The surface our binder covers is a hydrophobic patch of two phenylalanines and a leucine on a helix, bordered by a strand tyrosine and mostly polar loops. It belongs to a killer toxin Kp4 domain-containing protein from Hypocreales.

Target sequence, possibly one domain of the protein: MHFSSLTLFITSAAALGINCRGSFFCSLNDASMQVVHDQIGIIVAEGGGGRRFNTGQQIACSHGQQGSICAFYQSGASGTAKDAYDQIQGLLNHKCRQCGSIPTQPGNDVSKGQLTVNYVSKPCCEGDCHC

Starting minibinder, 67 residues in three helices: QSEKTVRKIGKKLYKLARKLLGKDLLSEVIDTVEERSSEGQSEAEVLAAFKKIVIQFYKEKKAAEQQ

Predicted complex (target, then binder):
Amino acid sequence: MHFSSLTLFITSAAALGINCRGSFFCSLNDASMQVVHDQIGIIVAEGGGGRRFNTGQQIACSHGQQGSICAFYQSGASGTAKDAYDQIQGLLNHKCRQCGSIPTQPGNDVSKGQLTVNYVSKPCCEGDCHC
Amino acid sequence: QSEKTVRKIGKKLYKLARKLLGKDLLSEVIDTVEERSSEGQSEAEVLAAFKKIVIQFYKEKKAAEQQ
């Protein structure tokens, strides 16, 4: 993943809240947000729910025929594996199937910090997996 | 084009690009597409960029093989 530094100077738009947006390559893919959620659940079940993850650090992945989607924090956010597990449950409840972002701070504004599930070209591990 | 048609074409292009370029070059193609993409582009516009960049990388690969 890379920052698109050019998009931030264009507009001061209304806050974007919880959403199911992501890379075009999400829409091509049969990778599953449910699988990402399940993989983080394994971290929690093994006693790693308190492991912390920083912005940009991949947590878990689902591998599809057209590449992988993985969970990671963005916009300065961080959290534990358990936090990410609950946040992705929020995305699933919002009816996201593959990719999406959920705010980590009150106010429904992903620019203040988010947990994202999105396509990555270089997943942290092979297959359906946790990092 | 409808979003369904765009995605069908995109899947075929991905599969072809994987065969022609291999995993590492395809990863670079996708990184380039995403680096050049803007927030407001339609799926059809991103697909067009993907096609263009696949062609560019393939031409460079073939040129390197013929040196």

Every structure and binding effect here is inferred by computation rather than observed in an experiment.

At the start, target Phe24 meets binder Val6, Glu43, Val46 and Leu47, while target Phe25 meets binder Ile30, Val33, Glu34 and Phe50. Binder Arg7 and Lys11 lie against target Leu28. Each candidate makes substitutions in the best design so far and is compared with it.

## Candidate 1

Q: Is binding to the target preserved in the V33F variant?

A: No, predicted binding is greatly reduced. Val33, on the binder's second helix, rests against target Phe25. With phenylalanine there, no reliable complex emerges, suggesting that the ring is too bulky for this space. We keep valine.

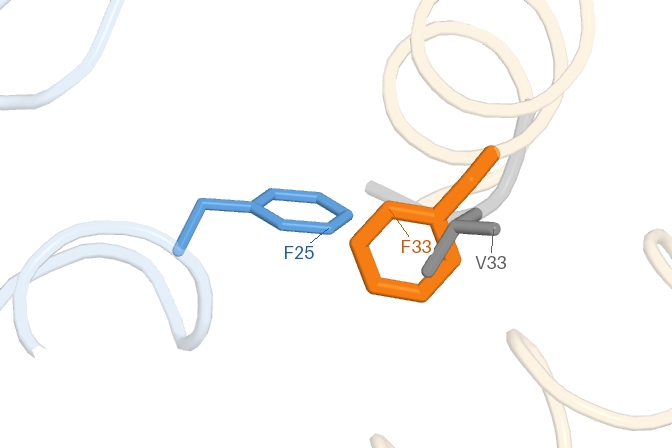
V33F beside target Phe25, with the old side chain gray, the new one orange and the target's residues blue. Each close-up shows one of several predicted models, with close polar atoms joined by dashes; a bond that most other predictions lack is treated as absent in the text.

## Candidate 2

Q: Rank K11R with E39A against the best design so far: which binds more strongly?

A: The starting design is predicted to, and it stays. Binder Arg11 touches target Leu28 as lysine did, and loop position 39 has no stable contact either way. Yet the binder shifts: its Leu26 reaches target Gln66, while its Val6 and Arg7 leave target Phe24 and Ser27, respectively. Either substitution could be responsible.

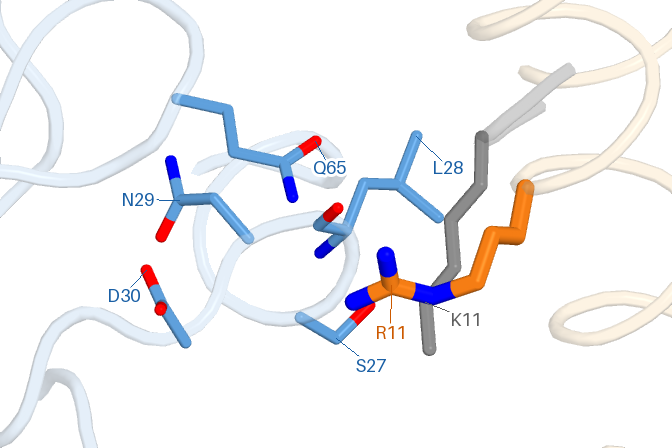
K11R near target Ser27, Leu28 and Gln65.

## Candidate 3

Q: Where does Y14R with D31Q belong: stronger binder, weaker binder, or no change?

A: A much weaker binder, by prediction, so we drop it. Binder Tyr14 on the first helix lies against target Gln66, and binder Asp31 on the second hydrogen-bonds to target Ser121. Replacing both leaves no convincing placement. The lost ring or the altered charges may be to blame.

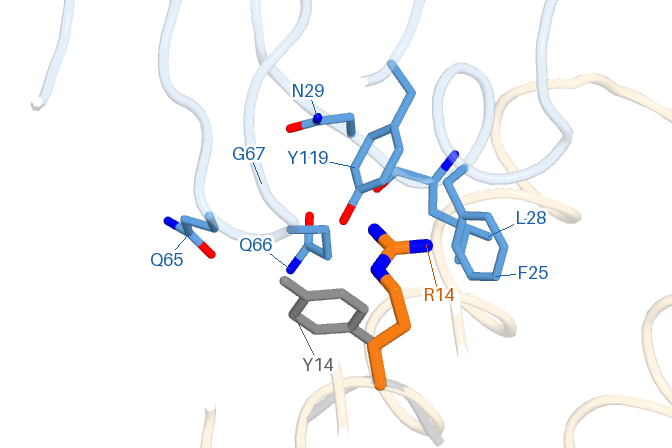
Y14R laid onto the earlier design's pose, near target Phe25, Gln66 and Tyr119.

## Candidate 4

Q: Is the combination of Y14K, E39D and F50W deleterious to binding?

A: Yes, severely so in the prediction, and none is kept. The binder no longer docks reliably. Its position 14 loses the ring beside target Gln66, and position 50 on the third helix gains a larger one that may crowd target Phe25. The loop substitution, with no stable contact to lose, seems a less likely cause.

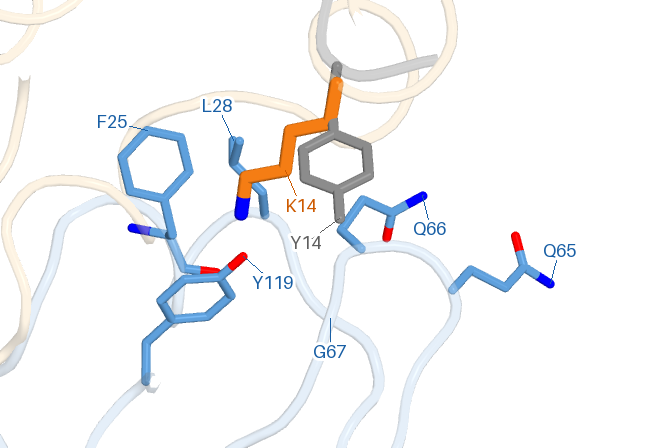
Y14K overlaid on the earlier pose, among target Phe25, Leu28 and Gln66.

## Candidate 5

Q: What's the binding outcome of S27A?

A: A predicted improvement, and we carry it forward. The binder's Ser27, on the second helix, only grazes target Ser121 and Lys122. Alanine settles against that lysine, and binder Lys11 gains contact with target Gln66. Alanine favors helices and has no hydroxyl to strip of water, either of which may help.

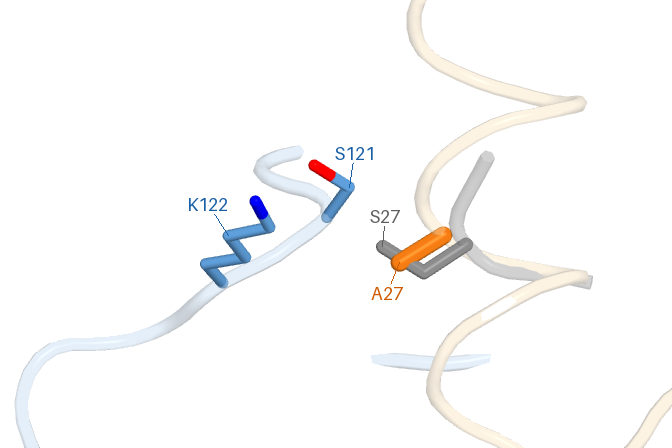
S27A beside target Ser121 and Lys122.

## Candidate 6

Q: Does the E43D variant preserve binding?

A: No, modelled binding is reduced, so glutamate stays. Binder Glu43, on the third helix, leans on target Phe24 and hydrogen-bonds to target Ser27. Aspartate keeps the ring contact but loses the bond, probably because it is one carbon shorter. Binder Lys11 also parts from target Gln66.

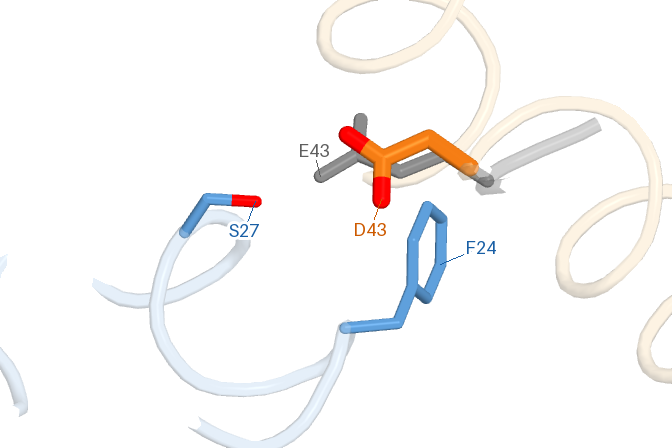
E43D with target Phe24 and Ser27.

## Candidate 7

Q: Which binds more strongly, the variant with K11R, I30T and A49L or the best design so far?

A: The variant is predicted to be stronger, and all three substitutions go forward. On the binder's second helix, Thr30 keeps isoleucine's contacts with target Phe25 and Tyr119 and adds a hydrogen bond to that tyrosine. Binder Arg11 keeps lysine's partners, and Leu49 makes no lasting target contact.

Elsewhere, binder Tyr14 and Glu34 gain packing against target Phe25 and Ser23, while binder Val6 and Arg7 lose target Phe24 and Leu28, respectively. The new bond is an attractive explanation, but this candidate does not isolate it.

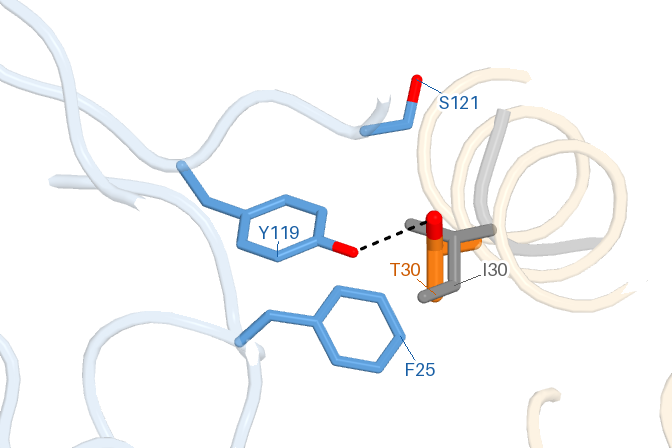
I30T beside target Phe25, Tyr119 and Ser121.

## Candidate 8

Q: Sort E43M, L47T and F50T, taken together: stronger binder, weaker binder, or no change?

A: A far weaker binder, as computed, and we discard it. These third-helix positions cover target Phe24 and Phe25, and the variant finds no dependable fit. Threonines probably cover the rings poorly, and methionine cannot reproduce glutamate's hydrogen bond to target Ser27.

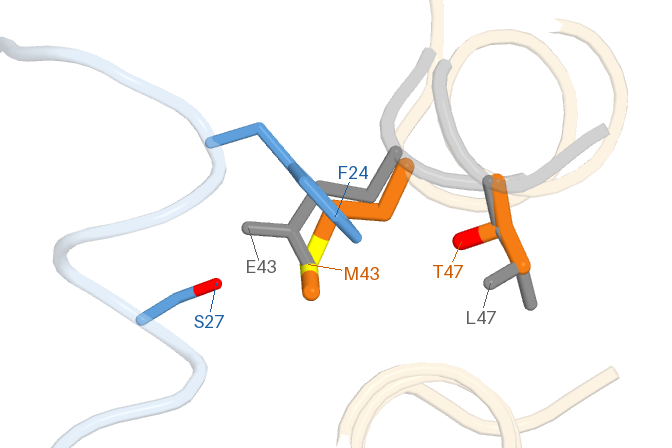
E43M and L47T near target Phe24 and Ser27.

## Candidate 9

Q: Is F50Y deleterious to binding?

A: Yes, it is predicted to be, so phenylalanine remains. Either ring at binder position 50 touches target Phe25, so the contacts do not explain the loss. Perhaps the added hydroxyl is costly in hydrophobic surroundings.

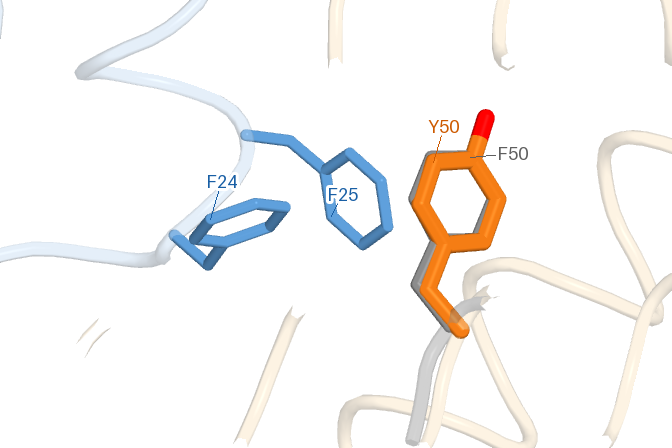
F50Y next to target Phe24 and Phe25.

## Candidate 10

Q: What happens to binding with R11K and Y14H?

A: A large predicted reduction, and neither is retained. Binder Lys11 still meets target Leu28 and Gln66. Binder His14 still meets target Phe25 and Gln66, and even hydrogen-bonds to the latter's backbone. These contacts leave the drop unexplained, though histidine's smaller, more polar ring may replace tyrosine's poorly.

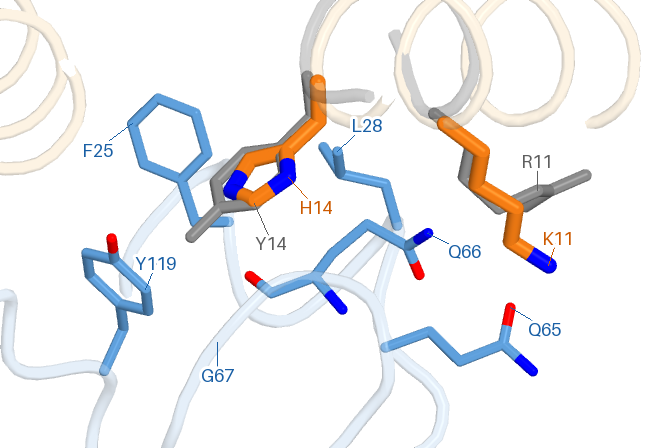
Y14H and R11K with target Phe25, Leu28 and Gln66.

## Candidate 11

Q: Is binding preserved with T30F?

A: No, it is expected to fall sharply, and threonine stays. Binder Thr30 fits against target Phe25 and hydrogen-bonds to target Tyr119, whereas the variant has no credible bound arrangement. Since isoleucine docks without that bond, bulk is the likelier problem.

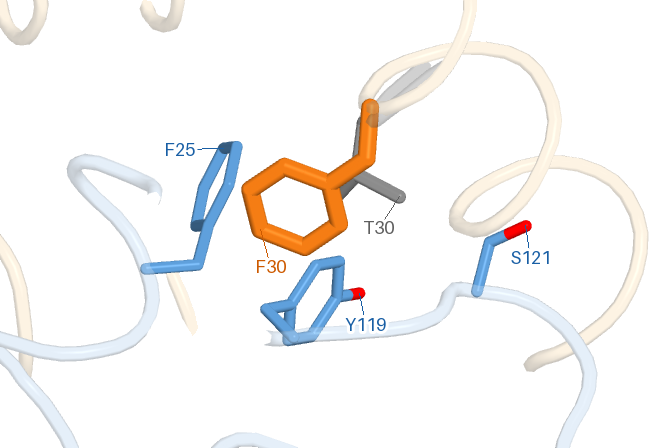
T30F superimposed on the earlier pose, by target Phe25, Tyr119 and Ser121.

## Candidate 12

Q: How does K19R with E34D rank against the best design so far?

A: The variant appears stronger in the prediction, and we adopt both substitutions. On the second helix, binder Asp34 keeps the hydrogen bond to target Ser23 and rests against target Phe25 instead of that serine. Binder Arg7 regains target Leu28. Position 19, on the first helix, has no persistent target contact either way, so a better fit of the shorter acid is plausible, though not tested alone.

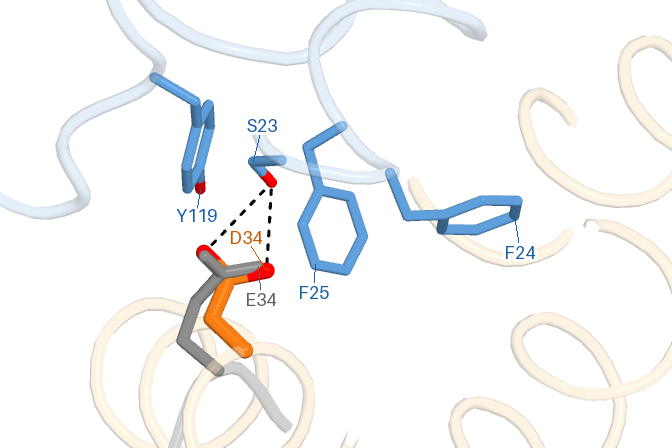
E34D beside target Ser23, Phe24 and Phe25.

## Candidate 13

Q: Which bin takes R7S, D34Y and E39D together: stronger, weaker, or unchanged?

A: Much weaker, in the modelling, so we leave them behind. In the best design so far, binder Arg7 lies along target Ser27 and Leu28, binder Asp34 bonds to target Ser23, and binder Glu39 now forms a salt bridge with target Arg21. The variant cannot be placed with confidence. Lost reach at 7 and 39, or crowding at 34, could contribute.

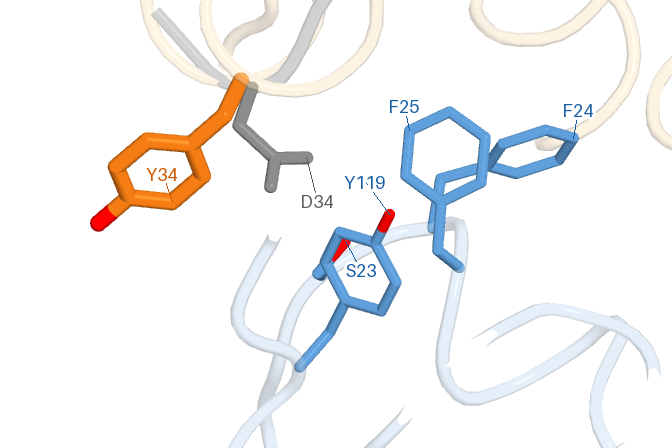
D34Y laid onto the earlier pose, near target Ser23, Phe24 and Phe25.

## Candidate 14

Q: Are R11Q, E39A and E43Q together deleterious to binding?

A: No, they are computed to be about neutral, and are not adopted. Binder Gln11 keeps arginine's partners and adds a hydrogen bond to the backbone of target Leu28. Binder Gln43 keeps glutamate's contacts, suggesting that length matters more than charge there. Binder Ala39 loses the salt bridge to target Arg21, a loss that may be minor or offset.

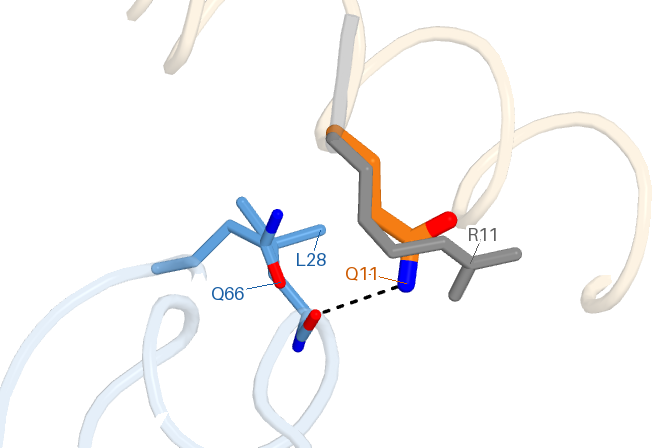
R11Q with target Leu28 and Gln66.

## Candidate 15

Q: What's the binding outcome of D31K with F50K?

A: A steep predicted reduction, so both are dropped. No trustworthy complex remains. One lysine reverses the charge of the residue that bonds to target Ser121, and the other puts a charge where a ring lay against target Phe25. Burying charge is generally costly, but we cannot separate the two effects.

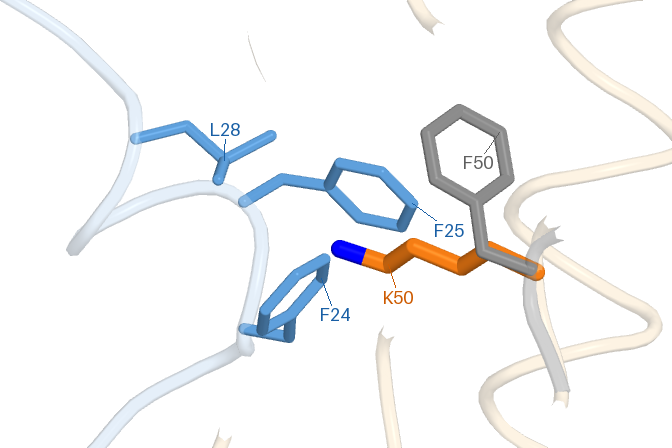
F50K overlaid on the earlier pose, by target Phe24, Phe25 and Leu28.

## Candidate 16

Q: Is binding preserved when the binder carries T30V and Q66N?

A: No, predicted binding is reduced, and we keep neither. Valine resembles threonine in shape and still touches target Phe25 and Tyr119, but has no hydroxyl for the hydrogen bond. Binder Ala27 loses target Ser121 and Lys122, although binder Tyr14 gains hydrogen bonds to target Tyr119 and the backbone of target Gln66. The binder's own position 66, ending the third helix, has no stable target contact, so suspicion falls on the missing hydroxyl.

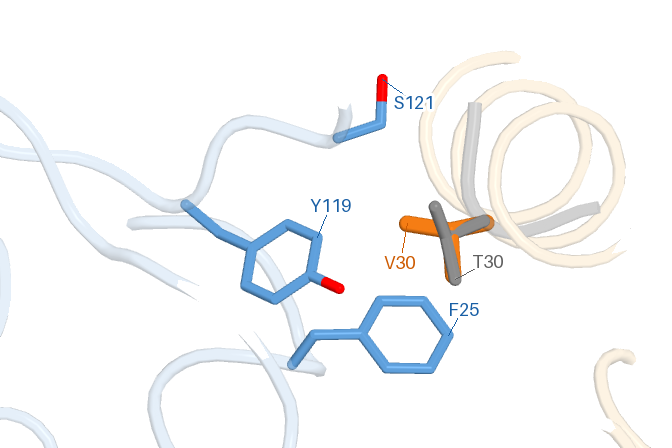
T30V near target Phe25, Tyr119 and Ser121.

## Candidate 17

Q: Rank E39M with F50L against the best design so far: which binds more strongly?

A: Neither; their predictions look equivalent, so the design is unchanged. Binder Leu50 still touches target Phe25, suggesting that an aromatic ring is not essential there. Binder Met39 trades the salt bridge for packing against target Arg21, and binder Val6 regains target Phe24.

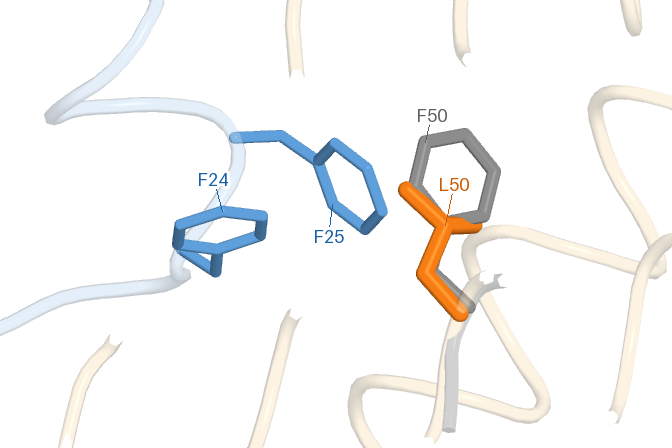
F50L beside target Phe24 and Phe25.

## Candidate 18

Q: Does G10D with K23Q give a stronger binder, a weaker binder, or no change?

A: A far weaker one, by prediction, and it is set aside. Binder Gly10 on the first helix just brushes target Leu28, and binder Lys23 on the second forms a salt bridge with target Glu126. The variant has no well-defined docking. Aspartate may force bulk and charge into a tight spot, while glutamine removes the bridging charge.

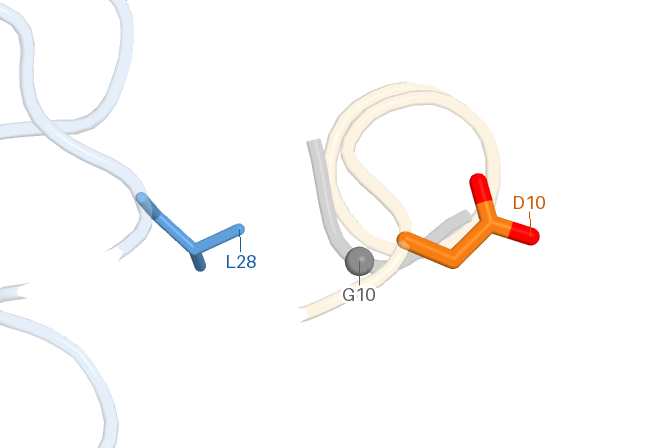
G10D next to target Leu28.

## The design and its target

The best design overall comes from candidate 12: QSEKTVRKIGRKLYKLARRLLGKDLLAEVTDTVDERSSEGQSEAEVLALFKKIVIQFYKEKKAAEQQ

It carries K11R, K19R, S27A, I30T, E34D and A49L. It is predicted to bind far better than the starting design, through a confidently modelled interface.

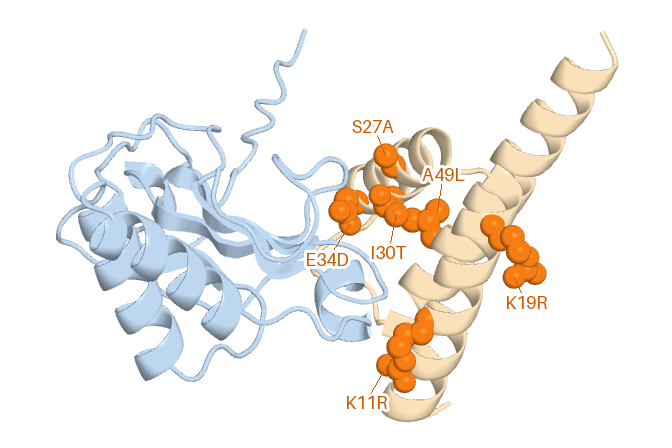
The whole final complex, with the target pale blue, the binder pale orange and the side chains that differ from the start as orange spheres.

So what does this target want? The predictions favor a close, largely hydrophobic cover for its two phenylalanines: binder Val46 and Leu47 against target Phe24, and binder Tyr14, Val33 and Phe50 against target Phe25. Leucine appears acceptable at 50. Binder Arg7 and Arg11 cover target Leu28, with glutamine apparently tolerated at 11.

Around that patch, they favor side chains of suitable reach: threonine at binder position 30 to bond with target Tyr119, aspartates at 31 and 34 for target Ser121 and Ser23, and glutamate or perhaps glutamine at 43 for target Ser27. Alanine at binder position 27 suits target Lys122. Binder Lys23 and Glu39 supply salt bridges, though the latter seems replaceable.

Single substitutions argue against phenylalanine at binder position 30 or 33, tyrosine at 50 and aspartate at 43. With less certainty, since these changes come in combinations, the predictions also favor keeping binder Gly10 and Tyr14, and avoiding tyrosine at 34 and small polar or charged residues in the hydrophobic cover.